# Binding a strand edge and its neighbouring loops on a nucleotidyltransferase domain

An exposed beta strand offers backbone hydrogen bonds, but a partner must also accommodate the greasy and charged side chains around it. That is the problem posed by this site on a nucleotidyltransferase domain-containing protein from the TACK group. All structures and outcomes here are computational predictions, untested by experiment.

Target sequence: MLRRSLNSVEVRFFKADYRGILAKLREYAEKLVEERGVRAVILVGSLARGDFTAFSDADVVVVSDQEPRRLIDRISKYIDPSLPIDVEPRVYTSAELLRMSRERSKLVEEIIKYGRLLAGDPQILDAVKRVFGGSS

Starting minibinder, 89 residues: MSERERRVLEEIIEFILKVFNGNVEIPYIILNEFEGNYRVKVVLIFEGLLGIFTMNQDGSYKIFSGSKIPEEFKERVLDFMRRRLKALQ

Folding the sequences together gives this model.
């Protein structure tokens, strides 16, 4: 029994460096933009800052204007267990992100300072920066 | 993938099946190597819902589970995964 179960398990191996991980994250982000109408996917956190470890997660901000009201109801469709790194999606609408910018949230500060657009509309980042800078 | 790497993954699969008394499906297991450091991710189905166990070579870990996995099962699996990843040094 155990041997038959082992034969049914798909085993995957990835050998990756930083560039390879970024390439996989860009592919993930591009699919979201193309297939789910996501406006932008922004890498934040240690991978964006360059102070990551081999075991860091990939923190991504997903900007999408067609989402359920509650934040917790948004996340499951953006989890991808097949990636070589765990992705931590944080899903906001454009309006929510701009409001967070007006409030000078810590996440928006991180986006402005270190955020890297993986896919989508760069005008989202431009708007966030403008609002954060006090040009309301 | 090396023979040692494959053996470790097979042992992890076998141990998980033992802990769950065969009441689990394991669609796939993923071994990642990044700059000489290993991460193992086990994707399983327990009581019809997705579970993901991630163990890093430094001992840090994460569990996502849609079902209520007994804490004893989680602890035994994590401890075993941790020990097996250290064997890949």
């Amino acid at each position: 029994m155990l041997r038959r179960s082992l034969n049914s398990v798909e085993v995957r191996f990835f050998k990756a460096d930083y560039r390879g991980i970024l390439a996989k994250l860009r592919e993930y982000a591009e699919k979201l933009v193309e297939e789910r109408g996501v406006r932008a996917v922004i890498l934040v956190g240690s991978l964006a800052r360059g102070d990551f470890t081999a075991f860091s997660d990939a923190d991504v901000v997903v900007v999408s204007d067609q989402e359920p009201r509650r934040l917790i109801d948004r996340i499951s469709k953006y989890i991808d267990p097949s990636l070589p790194i765990d992705v931590e999606p944080r899903v906001y609408t454009s309006a929510e992100l701009l409001r967070m910018s007006r409030e000078r949230s810590k996440l928006v500060e991180e986006i402005i300072k270190y955020g890297r657009l993986l896919a989508g509309d760069p005008q989202i980042l431009d708007a966030v920066k403008r609002v954060f800078g006090g040009s309301s | 993938m090396s023979e040692r790497e494959r053996r470790v993954l097979e042992e992890i699969i076998e141990f998980i099946l033992k802990v769950f008394n065969g009441n689990v499906e394991i669609p796939y297991i993923i071994l990642n190597e990044f700059e000489g450091n290993y991460r193992v991710k086990v994707v399983l189905i327990f009581e019809g819902l997705l579970g993901i166990f991630t163990m890093n070579q430094d001992g840090s870990y994460k569990i996502f589970s849609g079902s209520k996995i007994p804490e004893e099962f989680k602890e035994r699996v994590l401890d075993f995964m941790r020990r097996r990843l250290k064997a890949l040094q």

The binder's first strand pairs with the target from E10 to A16, its first helix meets target L6 and V9, and the rest of its sheet faces loops around target F55 and D86. Each trial makes one or more swaps in the template, the best design so far.

## The sheet and the target's loops

R39K leaves predicted affinity about the same, and the template keeps arginine. On the binder's second strand, R39 hydrogen-bonds to the backbone of target F55 and S56, rests against F55 and forms a salt bridge with target D57. Lysine only grazes the loops. Retaining a positive charge near this acidic patch may be enough.

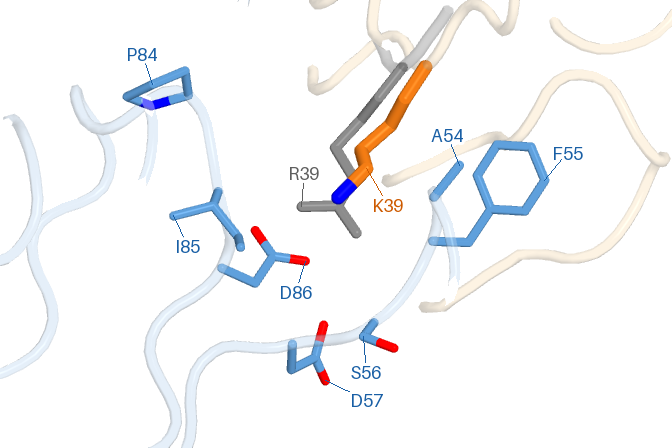
R39K, with the old side chain gray, the new one orange and target residues, including F55, S56, D57 and D86, blue. The close-ups each come from a single predicted structure, whose polar contacts are dashed; the discussion ignores those that don't recur across predictions.

Y28F/G66E gives a better predicted binder and becomes the template. On the first strand, F28 keeps tyrosine's contact with target E10 and adds target P81 and S82. Loop position 66, previously without a steady contact, now brushes target S76. Losing the hydroxyl may help the ring settle against proline, but neither swap is tested alone.

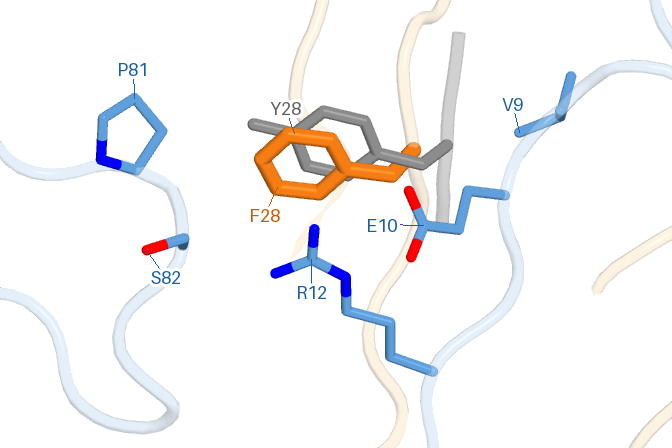
Y28F beside target E10, R12, P81 and S82.

## The paired strand and the helix beside it

L31P/N32E is expected to reduce affinity sharply and is dropped. Binder L31 makes backbone hydrogen bonds with target R12 and F14 and touches F13, while binder N32 bonds to the backbone of target P84. The variant cannot be placed reliably on the target. Proline lacks the amide hydrogen used in strand pairing, making it a plausible cause, though the new charge may contribute.

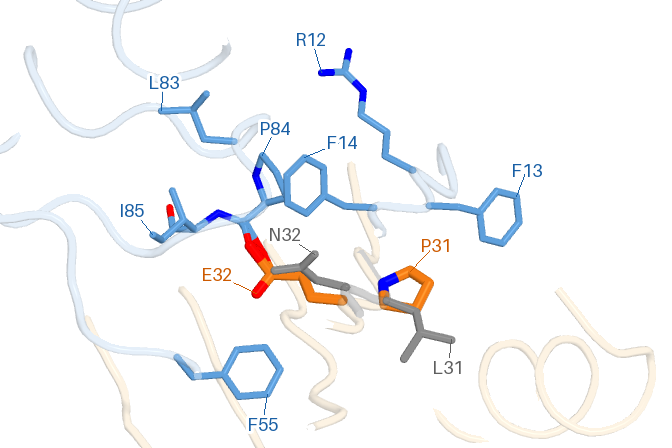
L31P/N32E with target R12, F13, F14 and P84.

F34D makes a poorer predicted binder. At the end of the first strand, the template's phenylalanine lies among target D17, Y18, I21, F52 and A54. Aspartate reaches only target A16 and A54. A small, charged group probably cannot replace a ring in this largely hydrophobic niche, and F34 stays.

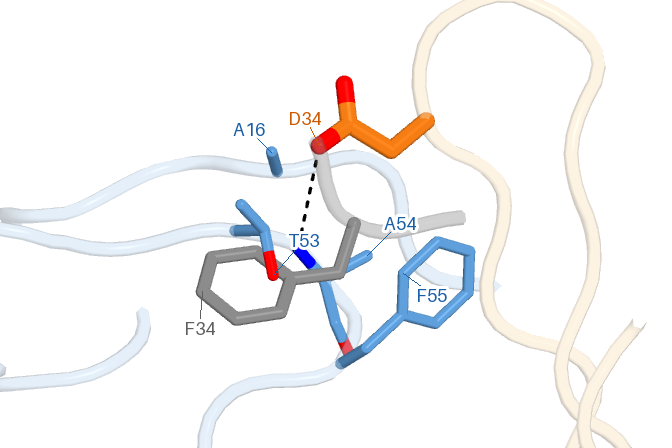
F34D near target A16, A54 and F55, with the old binder laid onto the new pose.

With I13H, the design is a far poorer predicted binder, so the template stands. I13 extends from the binder's helix onto target L6 and V9, whereas histidine yields no dependable model of the complex. Its polar ring seems ill suited to these aliphatic partners.

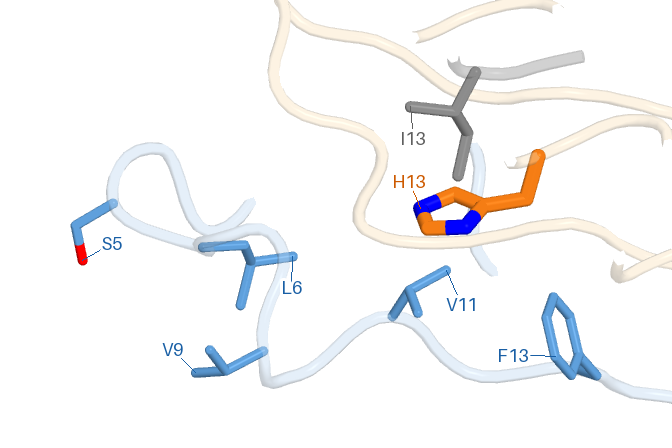
I13H beside target L6, V9 and V11.

P27I/F34D is expected to reduce affinity and is set aside. Binder loop position 27 keeps its backbone hydrogen bond with target E10, while D34 again trades the ring's broad contacts for target A16 and A54. The result resembles F34D alone, suggesting that isoleucine does little to compensate.

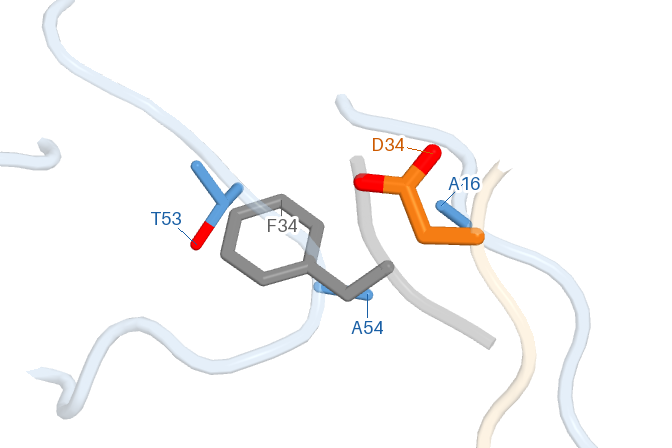
F34D near target A16, T53 and A54, with the old binder superimposed on the new pose.

## Around target F52, A54 and F55

N56F makes little difference to predicted affinity and is not adopted. Either side chain on the binder's third strand lies against target F55. Nearby, binder R39 shifts a backbone hydrogen bond from target F55 to A54, and both R39 and binder Q57 stop leaning on F55. Any benefit from the added ring may be offset by these rearrangements.

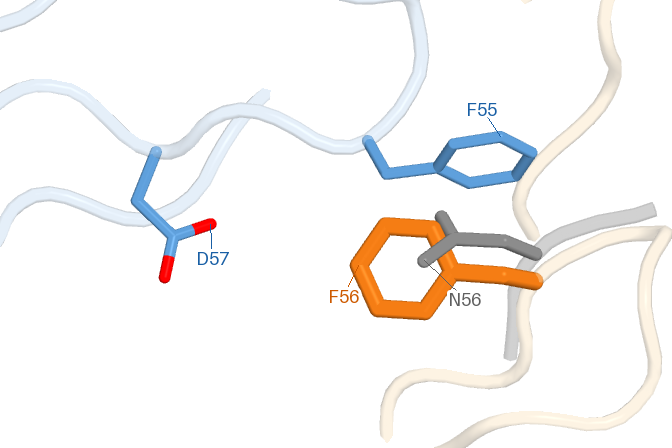
N56F with target F55 and D57.

F34I yields a poorer predicted binder, leaving phenylalanine in place. Of the ring's partners, isoleucine retains only target I21, losing D17, Y18, F52 and A54. Hydrophobicity alone appears insufficient here: the niche probably rewards the reach and flat surface of an aromatic ring.

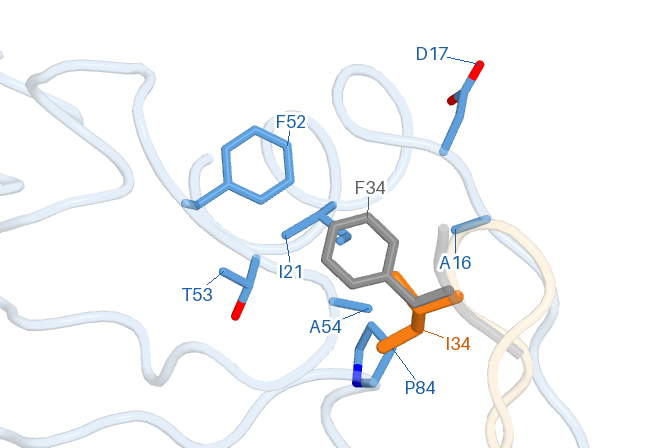
F34I among target D17, I21, F52 and A54.

F34K/I52Y is expected to reduce affinity, and neither swap is kept. Lysine touches target A16, F52 and A54 but misses D17, Y18 and I21. On the third strand, Y52 gives up isoleucine's contact with target P81 and merely skims I79 and D86. Both positions lose packing, so either could be responsible.

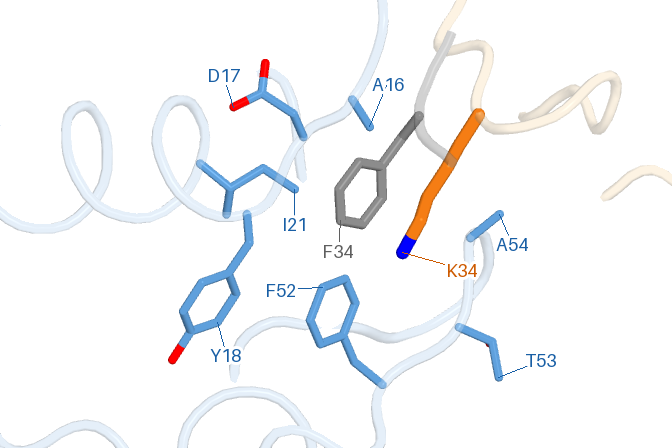
F34K among target A16, Y18, I21, F52 and A54.

## The strand edge and the loop around target P81

I30G/E35D produces a poorer predicted binder and is discarded. Binder I30 spans target R12 and S82, linking the paired strand to a neighbouring loop; glycine hardly reaches R12. Shortening binder loop residue E35 loses target F52 and A54, leaving a faint contact with A16. Lost packing and glycine's flexibility are both plausible costs.

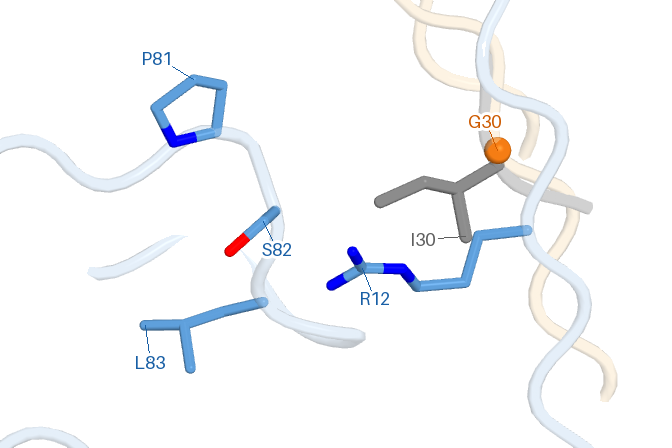
I30G with target R12, P81, S82 and L83.

L50I is expected to reduce affinity, so leucine remains. This third-strand residue exchanges contact with target I79 for P81. Branching closer to the backbone may fit less well, although the switch in contacts does not itself explain the decline.

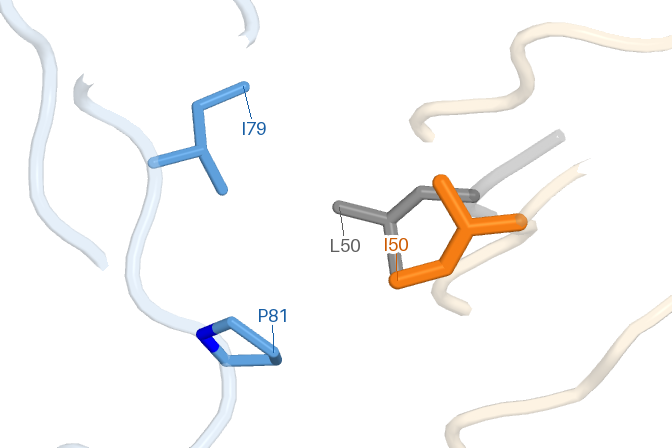
L50I beside target I79 and P81.

After L31M/E33R, predicted affinity is essentially unchanged, and so is the template. M31 preserves leucine's backbone bonds to target R12 and F14 and its contact with F13. R33 keeps the backbone bonds to target F14 and A16 while moving its packing from K15 to F13. The charge reversal may be tolerated because the pairing runs through the main chain.

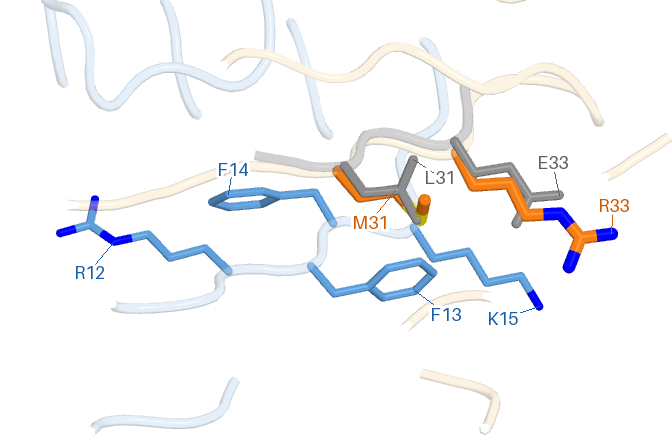
L31M/E33R along target R12, F13, F14 and K15.

## The helix and the first two strands

I13L/E33D is expected to enhance affinity greatly, and both swaps enter the template. Leucine covers target L6 and V9, as isoleucine does. D33 retains the backbone bonds to target F14 and A16 and the contact with K15, and adds F13. Elsewhere, binder F64 gains target S76.

Leucine generally favors helices more than isoleucine does, which may help. Still, these modest contact changes do not account for so large a gain, and neither swap can be credited separately.

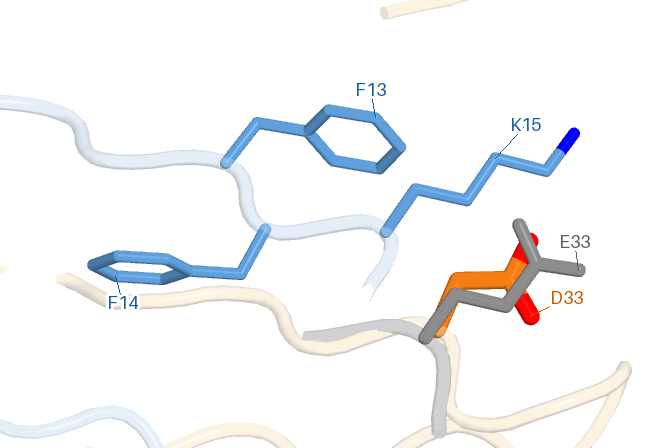
E33D beside target F13, F14 and K15.

Y38V makes a better predicted binder and is carried forward. This second-strand position has only glancing contact with target F55, before and after. The changes lie elsewhere: binder N32 bonds to the backbone of target A16 as binder D33 lets go, binder F64 reaches target I75, and binder E66 forms a salt bridge with target R74. Valine's preference for strands may adjust the sheet, an indirect effect that its own contacts cannot establish.

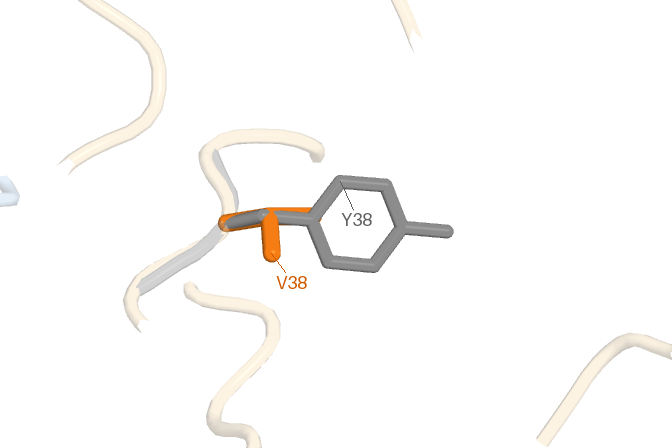
Y38V, with no target residue close enough to be drawn.

I26F is expected to reduce affinity substantially and is rejected. Both side chains touch target V9 from the loop before the first strand. However, binder L17 loses target L2 and L6, and binder F28 trades target R12 for P81. The larger ring may disturb how the neighbouring helix sits.

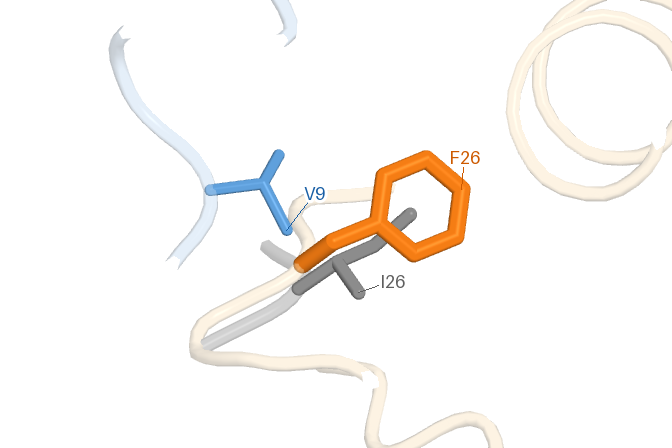
I26F next to target V9.

I30Q gives a far poorer predicted binder, so isoleucine stays. In this template, I30 nestles against target R12, F14 and S82. Glutamine keeps R12 and hydrogen-bonds to the backbone of target S82 and L83, but both it and binder N32 lose contact with target F14. The new bonds apparently fail to repay the lost nonpolar packing and the cost of stripping water from an amide.

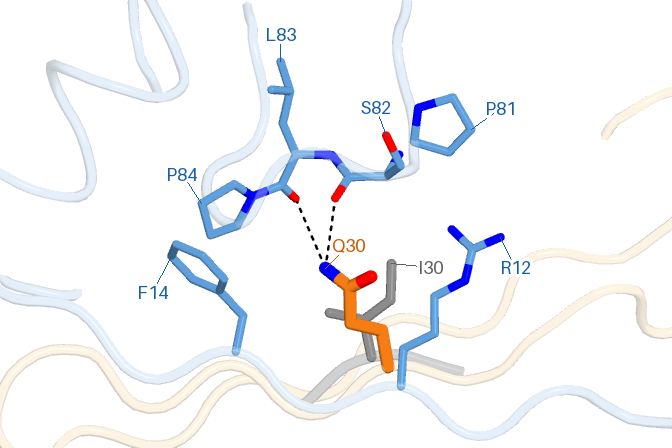
I30Q among target R12, F14, S82 and L83.

For I12F/N37D, a large reduction in affinity is expected, and the template holds. Helix position 12 has no persistent target contact in either form, and D37, on the second strand, keeps asparagine's contacts with target A54 and F55. Yet binder E14 and L17 both lose target L6, and L17 also loses target L2. Added bulk may shift the helix, or the new charge may be unwelcome; the pair leaves this unresolved.

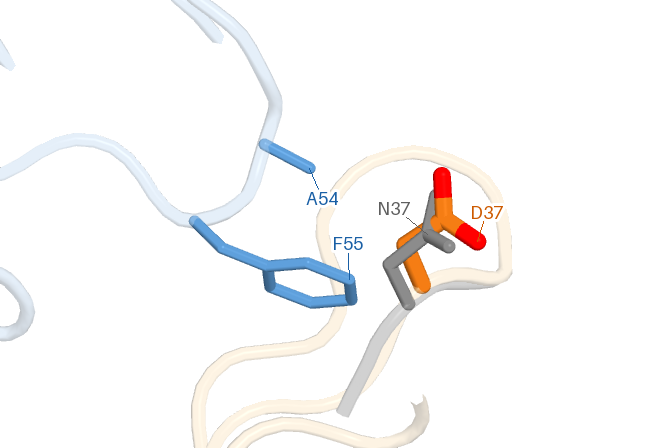
N37D beside target A54 and F55.

## The sheet face from target I75 to F55

F64H results in a much poorer predicted binder and is not retained. From the fourth strand, phenylalanine covers target I75, S76 and I79. With histidine, no reliable bound arrangement emerges. A smaller, more polar ring is probably a poor match for those isoleucines.

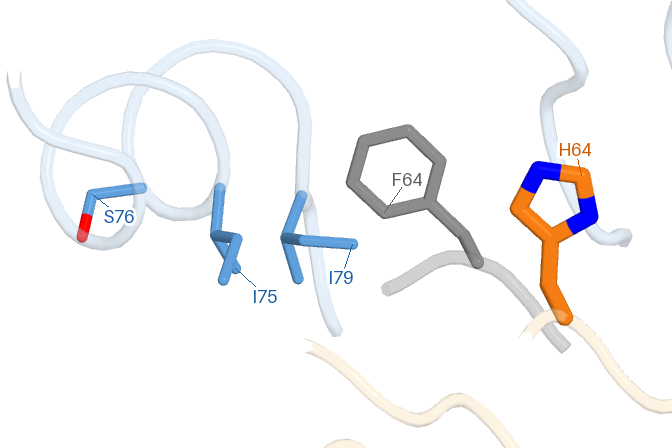
F64H with target I75, S76 and I79.

N37M/N56K is expected to reduce affinity and is left out. M37 retains contact with target A54 and F55. K56 still rests on target F55, adding a hydrogen bond to its backbone and a salt bridge with target D57. Farther away, binder L17 loses target L2 and binder I29 loses target V9. Those losses may outweigh the polar gains, but the local contacts do not explain the outcome.

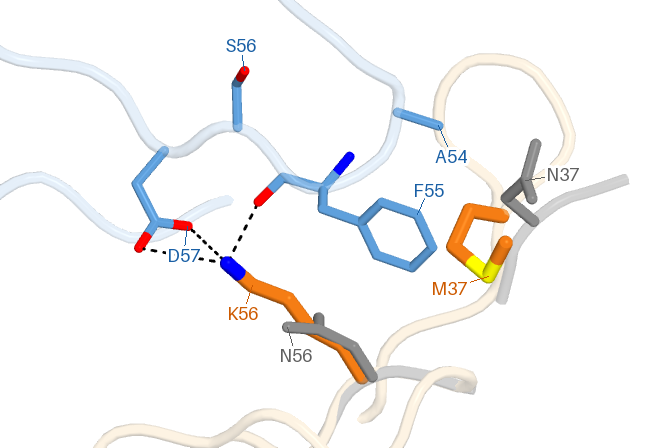
N37M/N56K near target A54, F55, S56 and D57.

## The whole interface

The best design carries I13L/Y28F/E33D/Y38V/G66E. It is a far better predicted binder than the starting design, and its interface is modelled with confidence.

Final sequence: MSERERRVLEEILEFILKVFNGNVEIPFIILNDFEGNVRVKVVLIFEGLLGIFTMNQDGSYKIFSESKIPEEFKERVLDFMRRRLKALQ

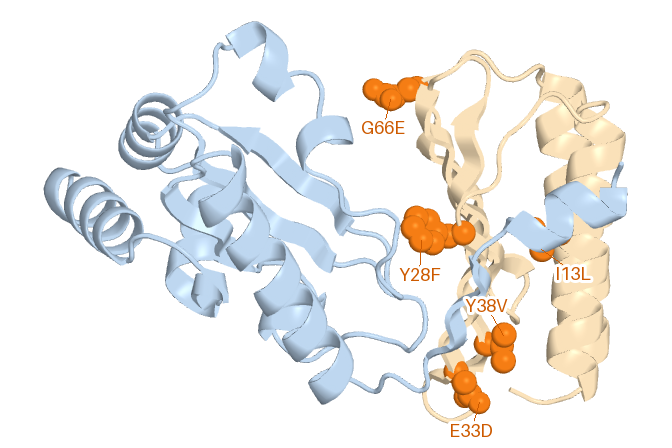
The final complex, with the target pale blue, the binder pale orange and side chains that differ from the start as orange spheres.

The predictions favor a binder whose residues 27 to 33 pair with the target's strand edge, flanked by well-fitted hydrophobic side chains. They prefer an aliphatic residue at binder position 13 against target L6 and V9, isoleucine at 26 against target V9, and isoleucine at 30 between target R12, F14 and S82. Leucine is preferred to isoleucine at 50. Phenylalanine suits both 34, in the niche by target Y18 and F52, and 64, over target I75 and I79.

Valine is favored at binder position 38 despite its scant contact, while F28 with E66 and L13 with D33 are supported only as pairs. Binder R39, K41 and K62 supply positive charge to the patch of target D57, D86 and E88, and lysine serves about as well at 39.

The predictions argue against polar replacements at binder positions 13, 30, 34 and 64, extra bulk at 26 and, less certainly, proline or glycine inside the paired strand. Above all, they favor preserving strand pairing and nonpolar fit over adding hydrogen bonds or salt bridges at their expense.